# Antibody Fv variants against a bacterial STAS domain-containing protein

Target, a bacterial STAS domain-containing protein: MSEEFSLTHQVDDTVLIIRTNGYLNDLGAEQVDEICSEHLEKSINKIVINLEQSPLINSIGISILIGVIEAIEESEGALAFTNLTPTNRKTFEMMGLLQFAQPFDKEEEAVAKFKG

Starting Fv, numbered sequentially along each chain: VH: EVQLVESGAEVKKPGSSVKVSCKASGYTFLDYAYHWVRQAPGQGLEWMGGIIPLFGAIYYAQKFQGRVTITADESTSTAYMELSSLRSEDTAVYYCARSDWSNSARLDVWGQGTTVTVSS VL: QSALTQPASVSGSLGQSVTISCTGTSSDNVAGIDISWYQQHPGKAPNLMIYEDNRASGVSNRFSGSKSGNTASLTISGLQAEDEADYYCSSEIDVFVNVFGGGTKLTVL

All structures and changes in binding described here were computed, not measured.

## The heavy-chain CDR3 loop

Mutant 1, heavy-chain W101→Y/light-chain V30→W, was far less likely to bind than the starting design, by the model. Heavy-chain W101 had rested against target helix residues S63, I66 and M95, whereas light-chain V30 had no persistent contact. Tyrosine may have covered this largely nonpolar patch less well, but the mutant could not be placed reliably, and neither replacement was tested alone.

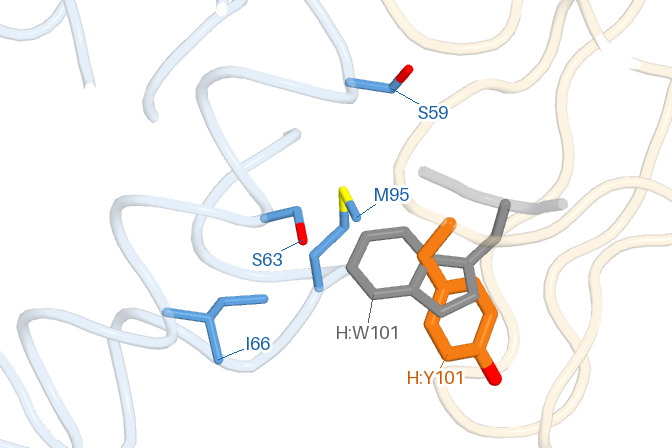
Heavy-chain W101→Y, with the old side chain in gray, the new one in orange, and target S59, S63, I66 and M95 in blue. Dashes in these pictures mark polar contacts in a single prediction; the text counts only contacts that most of the models share.

Mutant 2 carried only heavy-chain W101→D and was predicted to be less likely to bind than the start. Its position on the target was also uncertain. A short, charged side chain was probably a poor substitute for the broad indole ring beside target I66 and M95.

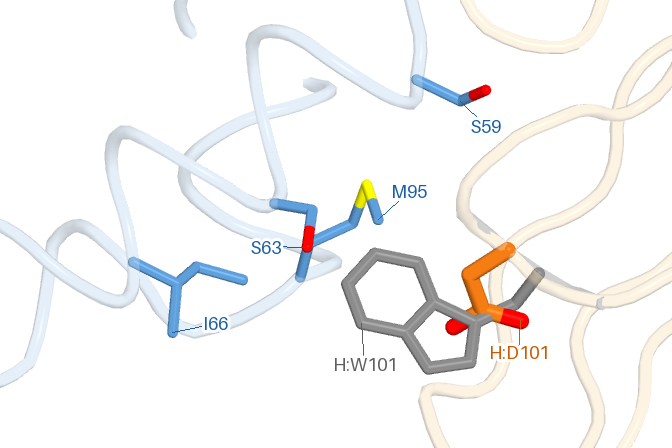
Heavy-chain W101→D, laid onto the earlier design's pose, with target S59, S63, I66 and M95.

Heavy-chain S102→F made mutant 3 less likely to bind in the model, so the start remained the running best. The serine had formed a backbone-to-backbone hydrogen bond with target I60. A bulky aromatic ring may have disturbed this close approach, although there was no dependable structure to confirm it.

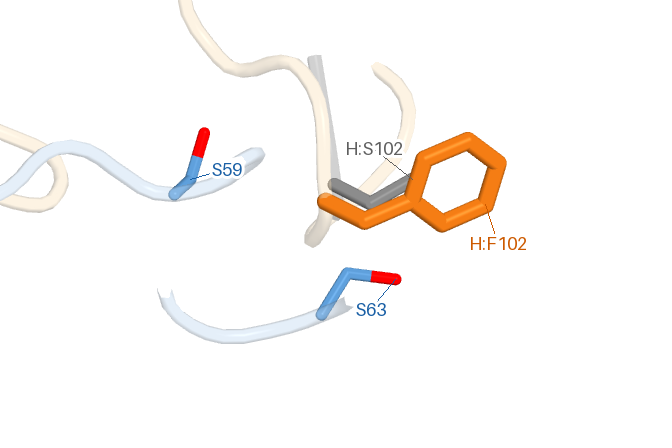
Heavy-chain S102→F beside target S59 and S63.

## Light-chain CDR1 and its surroundings

Mutant 4, light-chain G32→Y, was more likely to bind, by the model, and became the running best. Glycine had made no lasting contact, whereas tyrosine lay against S2, E3 and E4 near the target's N terminus. The large ring presumably helped by reaching a surface that glycine, having no side chain, left uncovered.

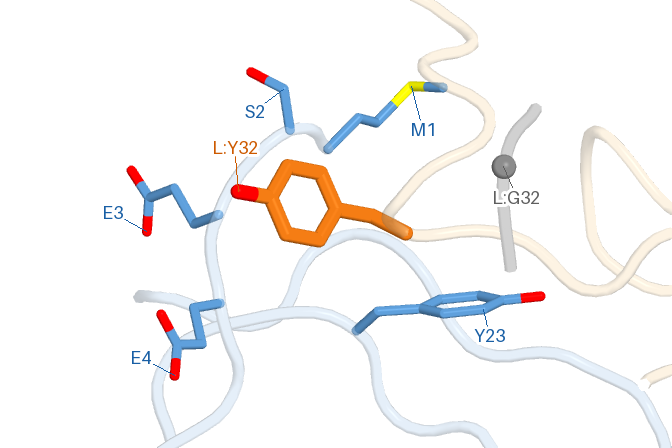
Light-chain G32→Y with target M1, S2, E3, E4 and Y23, the old binder laid onto the new pose.

Mutant 5 added light-chain D34→P/N54→T, which the model judged more likely to bind, and both replacements were carried forward. Light-chain D34 had hydrogen-bonded to target N58 but sat near the like charge of target D26. Proline only grazed N58, while light-chain Y32 gained a backbone hydrogen bond to target N25. Relief of charge repulsion may have outweighed the lost bond. Light-chain position 54, in CDR2, had no stable contact before or after, but its contribution was not isolated.

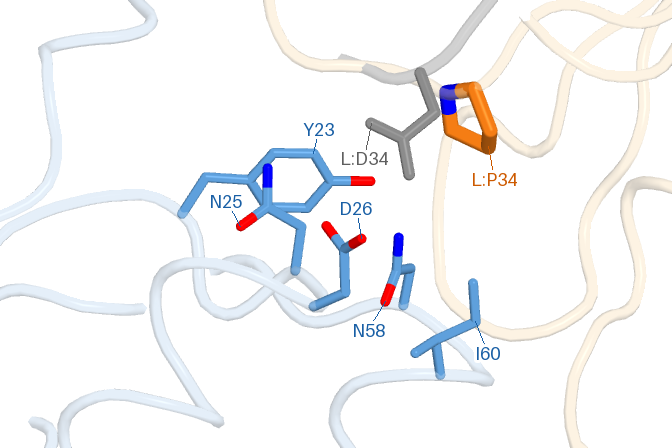
Light-chain D34→P among target Y23, N25, D26, N58 and I60.

With heavy-chain D31→S/light-chain Y32→G, mutant 6 was computed to be less likely to bind than the running best. Glycine kept the backbone hydrogen bond to target N25 but gave up the tyrosine's packing against target S2, E3, E4 and Y23. Heavy-chain A57 also lost contact with target M94. Heavy-chain position 31 did not steadily engage the target in either form, so the result, together with mutant 4, pointed to the value of the tyrosine side chain.

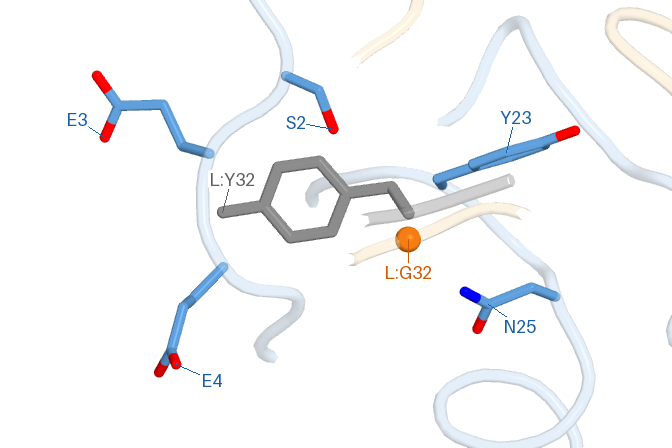
Light-chain Y32→G with target S2, E3, E4, Y23 and N25.

## The CDR3 loops around target I57 to S63

Mutant 7 combined heavy-chain N103→S with light-chain P34→L/Y51→R and was far less likely to bind, according to the model. Previously, heavy-chain N103 had packed against target I60, light-chain framework residue Y51 had brushed the same isoleucine, and light-chain P34 had lightly touched target N58. Altering both neighbors of I60 may have disrupted its fit, but no reliable arrangement emerged, and the loss could not be assigned to one replacement.

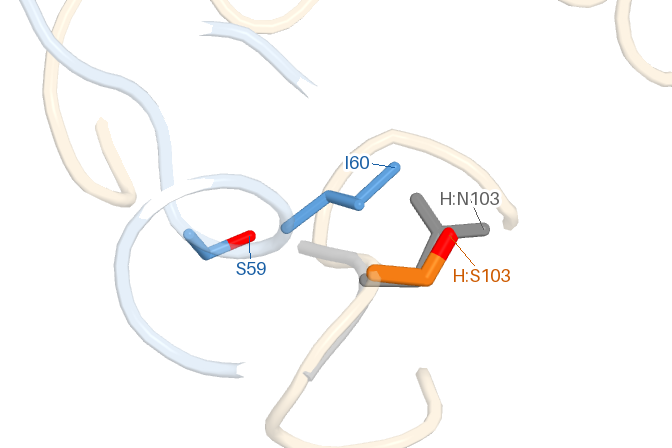
Heavy-chain N103→S next to target S59 and I60.

The model found mutant 8, heavy-chain S104→L, more likely to bind, and it succeeded mutant 5 as the running best. Leucine preserved the backbone hydrogen bond to target S59 and added packing against that residue, suggesting that the larger side chain filled available space. Elsewhere, light-chain Y32 gained a hydrogen bond to the backbone of target E4.

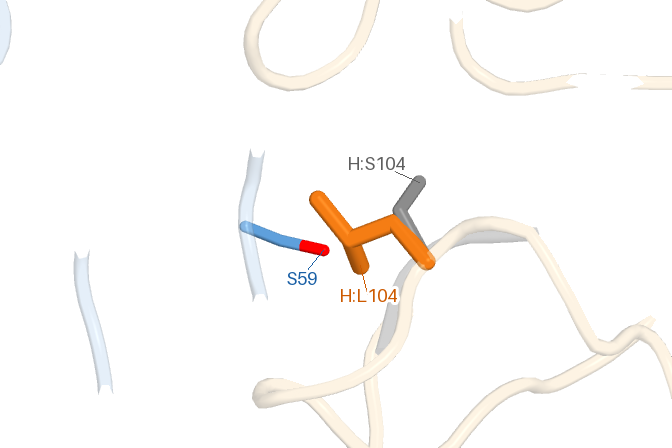
Heavy-chain S104→L beside target S59.

Mutant 9, heavy-chain T28→N/L104→E with light-chain D94→N, was predicted to be far less likely to bind and was not kept. Heavy-chain E104 retained the backbone bond to target S59 but lost the packing, while heavy-chain position 28 still had no regular contact. Light-chain D94 had leaned on target L56, whereas the asparagine only skimmed target I57 and N88. Light-chain Y32 lost its bond to target E4, although light-chain F96 gained contacts with target S59 and M95. The losses apparently outweighed these gains, but the replacements' separate effects were unknown.

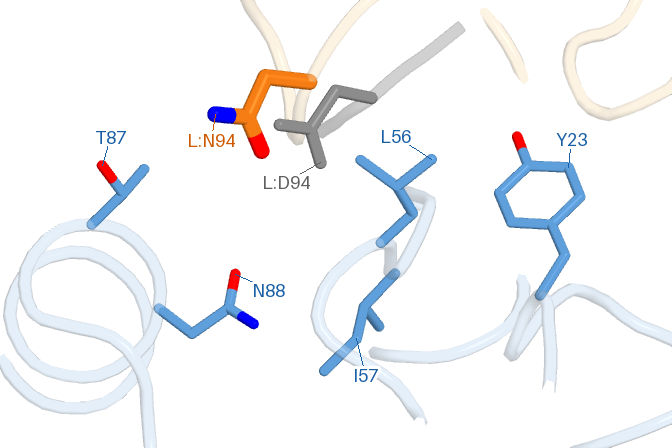
Light-chain D94→N with target Y23, L56, I57, T87 and N88.

Heavy-chain S102→Q and light-chain I33→F/V95→F together made mutant 10 more likely to bind, by the model, and it became the running best. Heavy-chain S102 had by then made only glancing contact with target S59, I60 and S63. Glutamine restored the backbone bond to I60 and both hydrogen-bonded to and packed against S63, which heavy-chain W101 no longer covered. Its flexible, polar side chain plausibly suited that serine better than the phenylalanine of mutant 3.

In the same mutant, light-chain F33 lay against target Y23, as isoleucine had. Light-chain F95 kept the valine's backbone bond to target I57 and its contacts with I62 and T91, but traded packing against target I57 and N58 for S59 and M95. The ring may have fitted the partly nonpolar helical surface well, though no replacement could be credited individually.

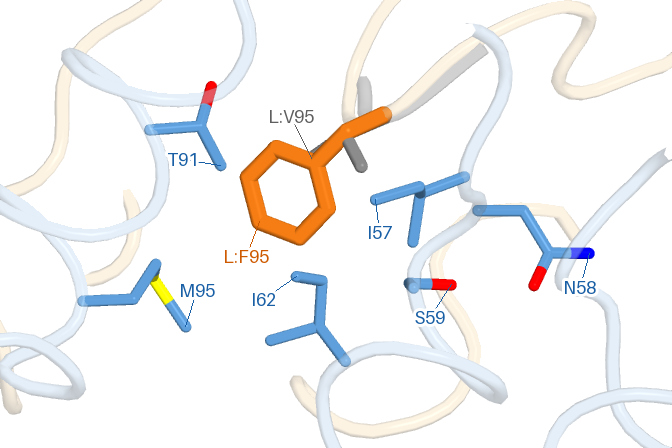
Light-chain V95→F among target I57, N58, S59, I62, T91 and M95.

## Heavy-chain CDR2 and the target methionines

Mutant 11, heavy-chain F55→Y, was about as likely to bind as the running best in the model and was not carried forward. Both rings rested on target M95, so the added hydroxyl appeared to bring neither benefit nor cost.

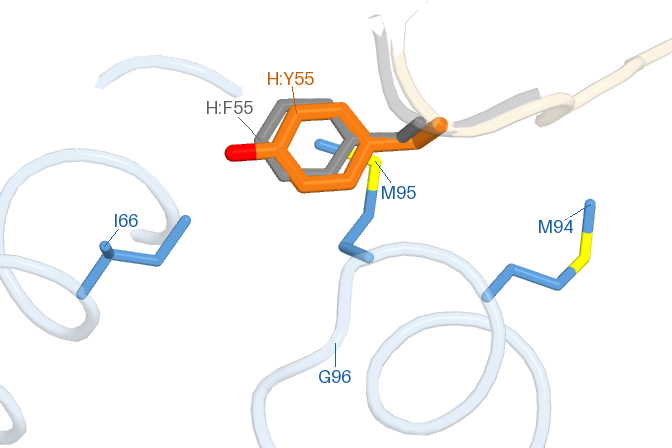
Heavy-chain F55→Y near target I66, M94, M95 and G96.

## Light-chain CDR3 and CDR1

Light-chain E92→N alone left mutant 12 far less likely to bind, by the model. The glutamate had packed against target N58 and S59, hydrogen-bonded to both the backbone and side chain of S59, and made a backbone hydrogen bond to target Y23. Asparagine scarcely reached these residues. Light-chain F95 gained packing against target N58, but heavy-chain Q102 lost its backbone bond to target I60, heavy-chain N103 its packing there, and heavy-chain Y59 its contact with target M94. The glutamate's length and hydrogen-bond-accepting carboxylate therefore seemed to help position both chains.

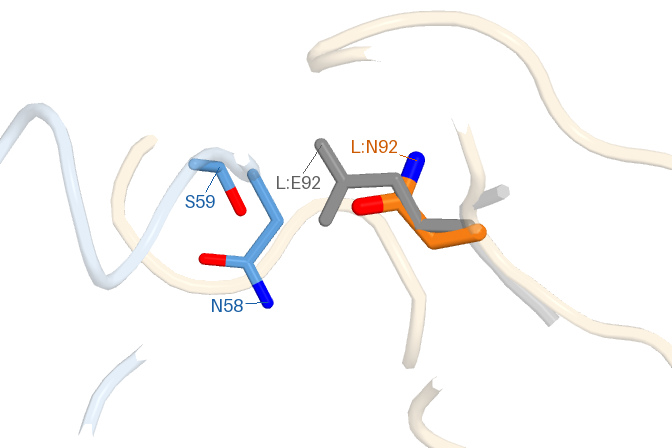
Light-chain E92→N beside target N58 and S59.

For mutant 13, heavy-chain A57→M with light-chain P34→G/E92→Q, predicted binding was far less likely than for the running best. Heavy-chain A57 had sat against target M94, and light-chain P34 had lightly touched target Y23 and N58, but the mutant's contacts could not be established. Glutamine kept the length of light-chain E92 without its charge, hinting that the carboxylate mattered at target S59. Crowding by methionine or loop flexibility from glycine could also have contributed.

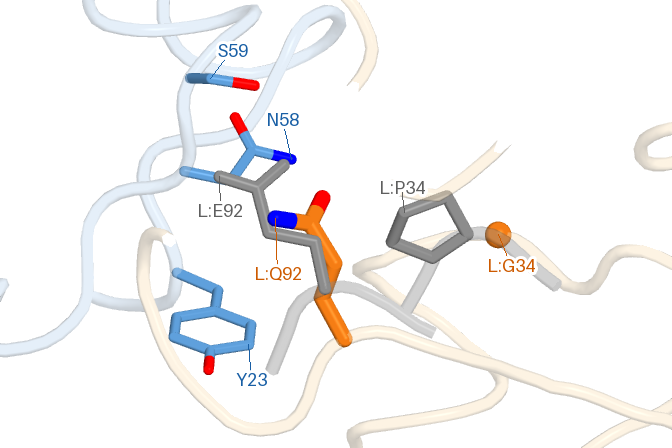
Light-chain P34→G/E92→Q with target Y23, N58 and S59.

Mutant 14, light-chain S27→A, was computed to be about as likely to bind as the running best, which stayed in place. Serine had only brushed target S2, and alanine made no consistent contact, suggesting that this peripheral position contributed little.

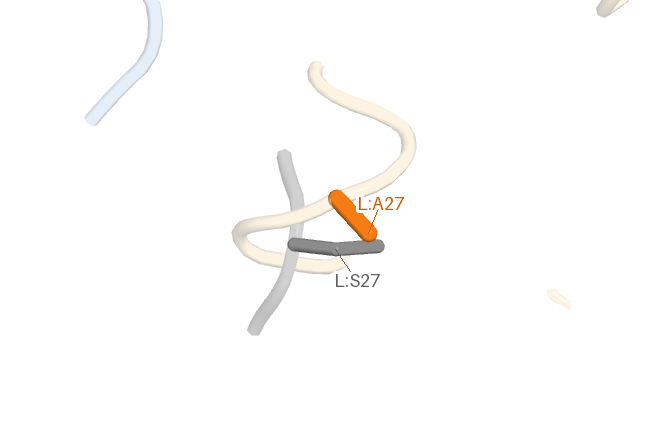
Light-chain S27→A, with no target residue near enough to be drawn.

## The complete interface

Mutant 10 was the best design overall and, by the model, far more likely to bind than the start, with a confidently predicted interface. It carried heavy-chain S102→Q/S104→L and light-chain G32→Y/I33→F/D34→P/N54→T/V95→F.

Final Fv: VH: EVQLVESGAEVKKPGSSVKVSCKASGYTFLDYAYHWVRQAPGQGLEWMGGIIPLFGAIYYAQKFQGRVTITADESTSTAYMELSSLRSEDTAVYYCARSDWQNLARLDVWGQGTTVTVSS VL: QSALTQPASVSGSLGQSVTISCTGTSSDNVAYFPISWYQQHPGKAPNLMIYEDTRASGVSNRFSGSKSGNTASLTISGLQAEDEADYYCSSEIDFFVNVFGGGTKLTVL

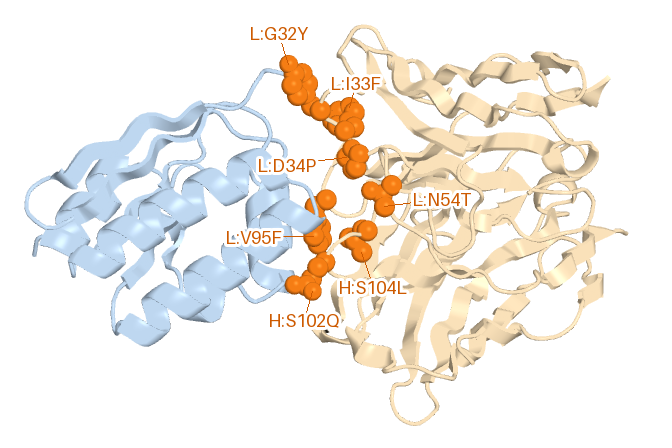
The whole final complex, with the target in pale blue, the binder in pale orange, and side chains that differ from the start as orange spheres.

The predictions favored a hydrogen-bonded center at target I57 to S63, flanked by aromatic packing. Single replacements supported glutamate at light-chain 92 and leucine at heavy-chain 104, both against target S59, along with tryptophan at heavy-chain 101 over target I66 and M95 and tyrosine at light-chain 32 against the target's N terminus. Either phenylalanine or tyrosine served at heavy-chain 55. Polar glutamine at heavy-chain 102, phenylalanine at light-chain 33 and 95, and uncharged proline at light-chain 34 were favored only as parts of combinations.

The predictions argued against exchanging light-chain E92 for a neutral amide, shrinking or charging heavy-chain W101, placing phenylalanine at heavy-chain 102, or removing the ring at light-chain 32. More tentatively, they favored keeping acidic side chains away from target D26 and preserving the packing around target L56 and I60.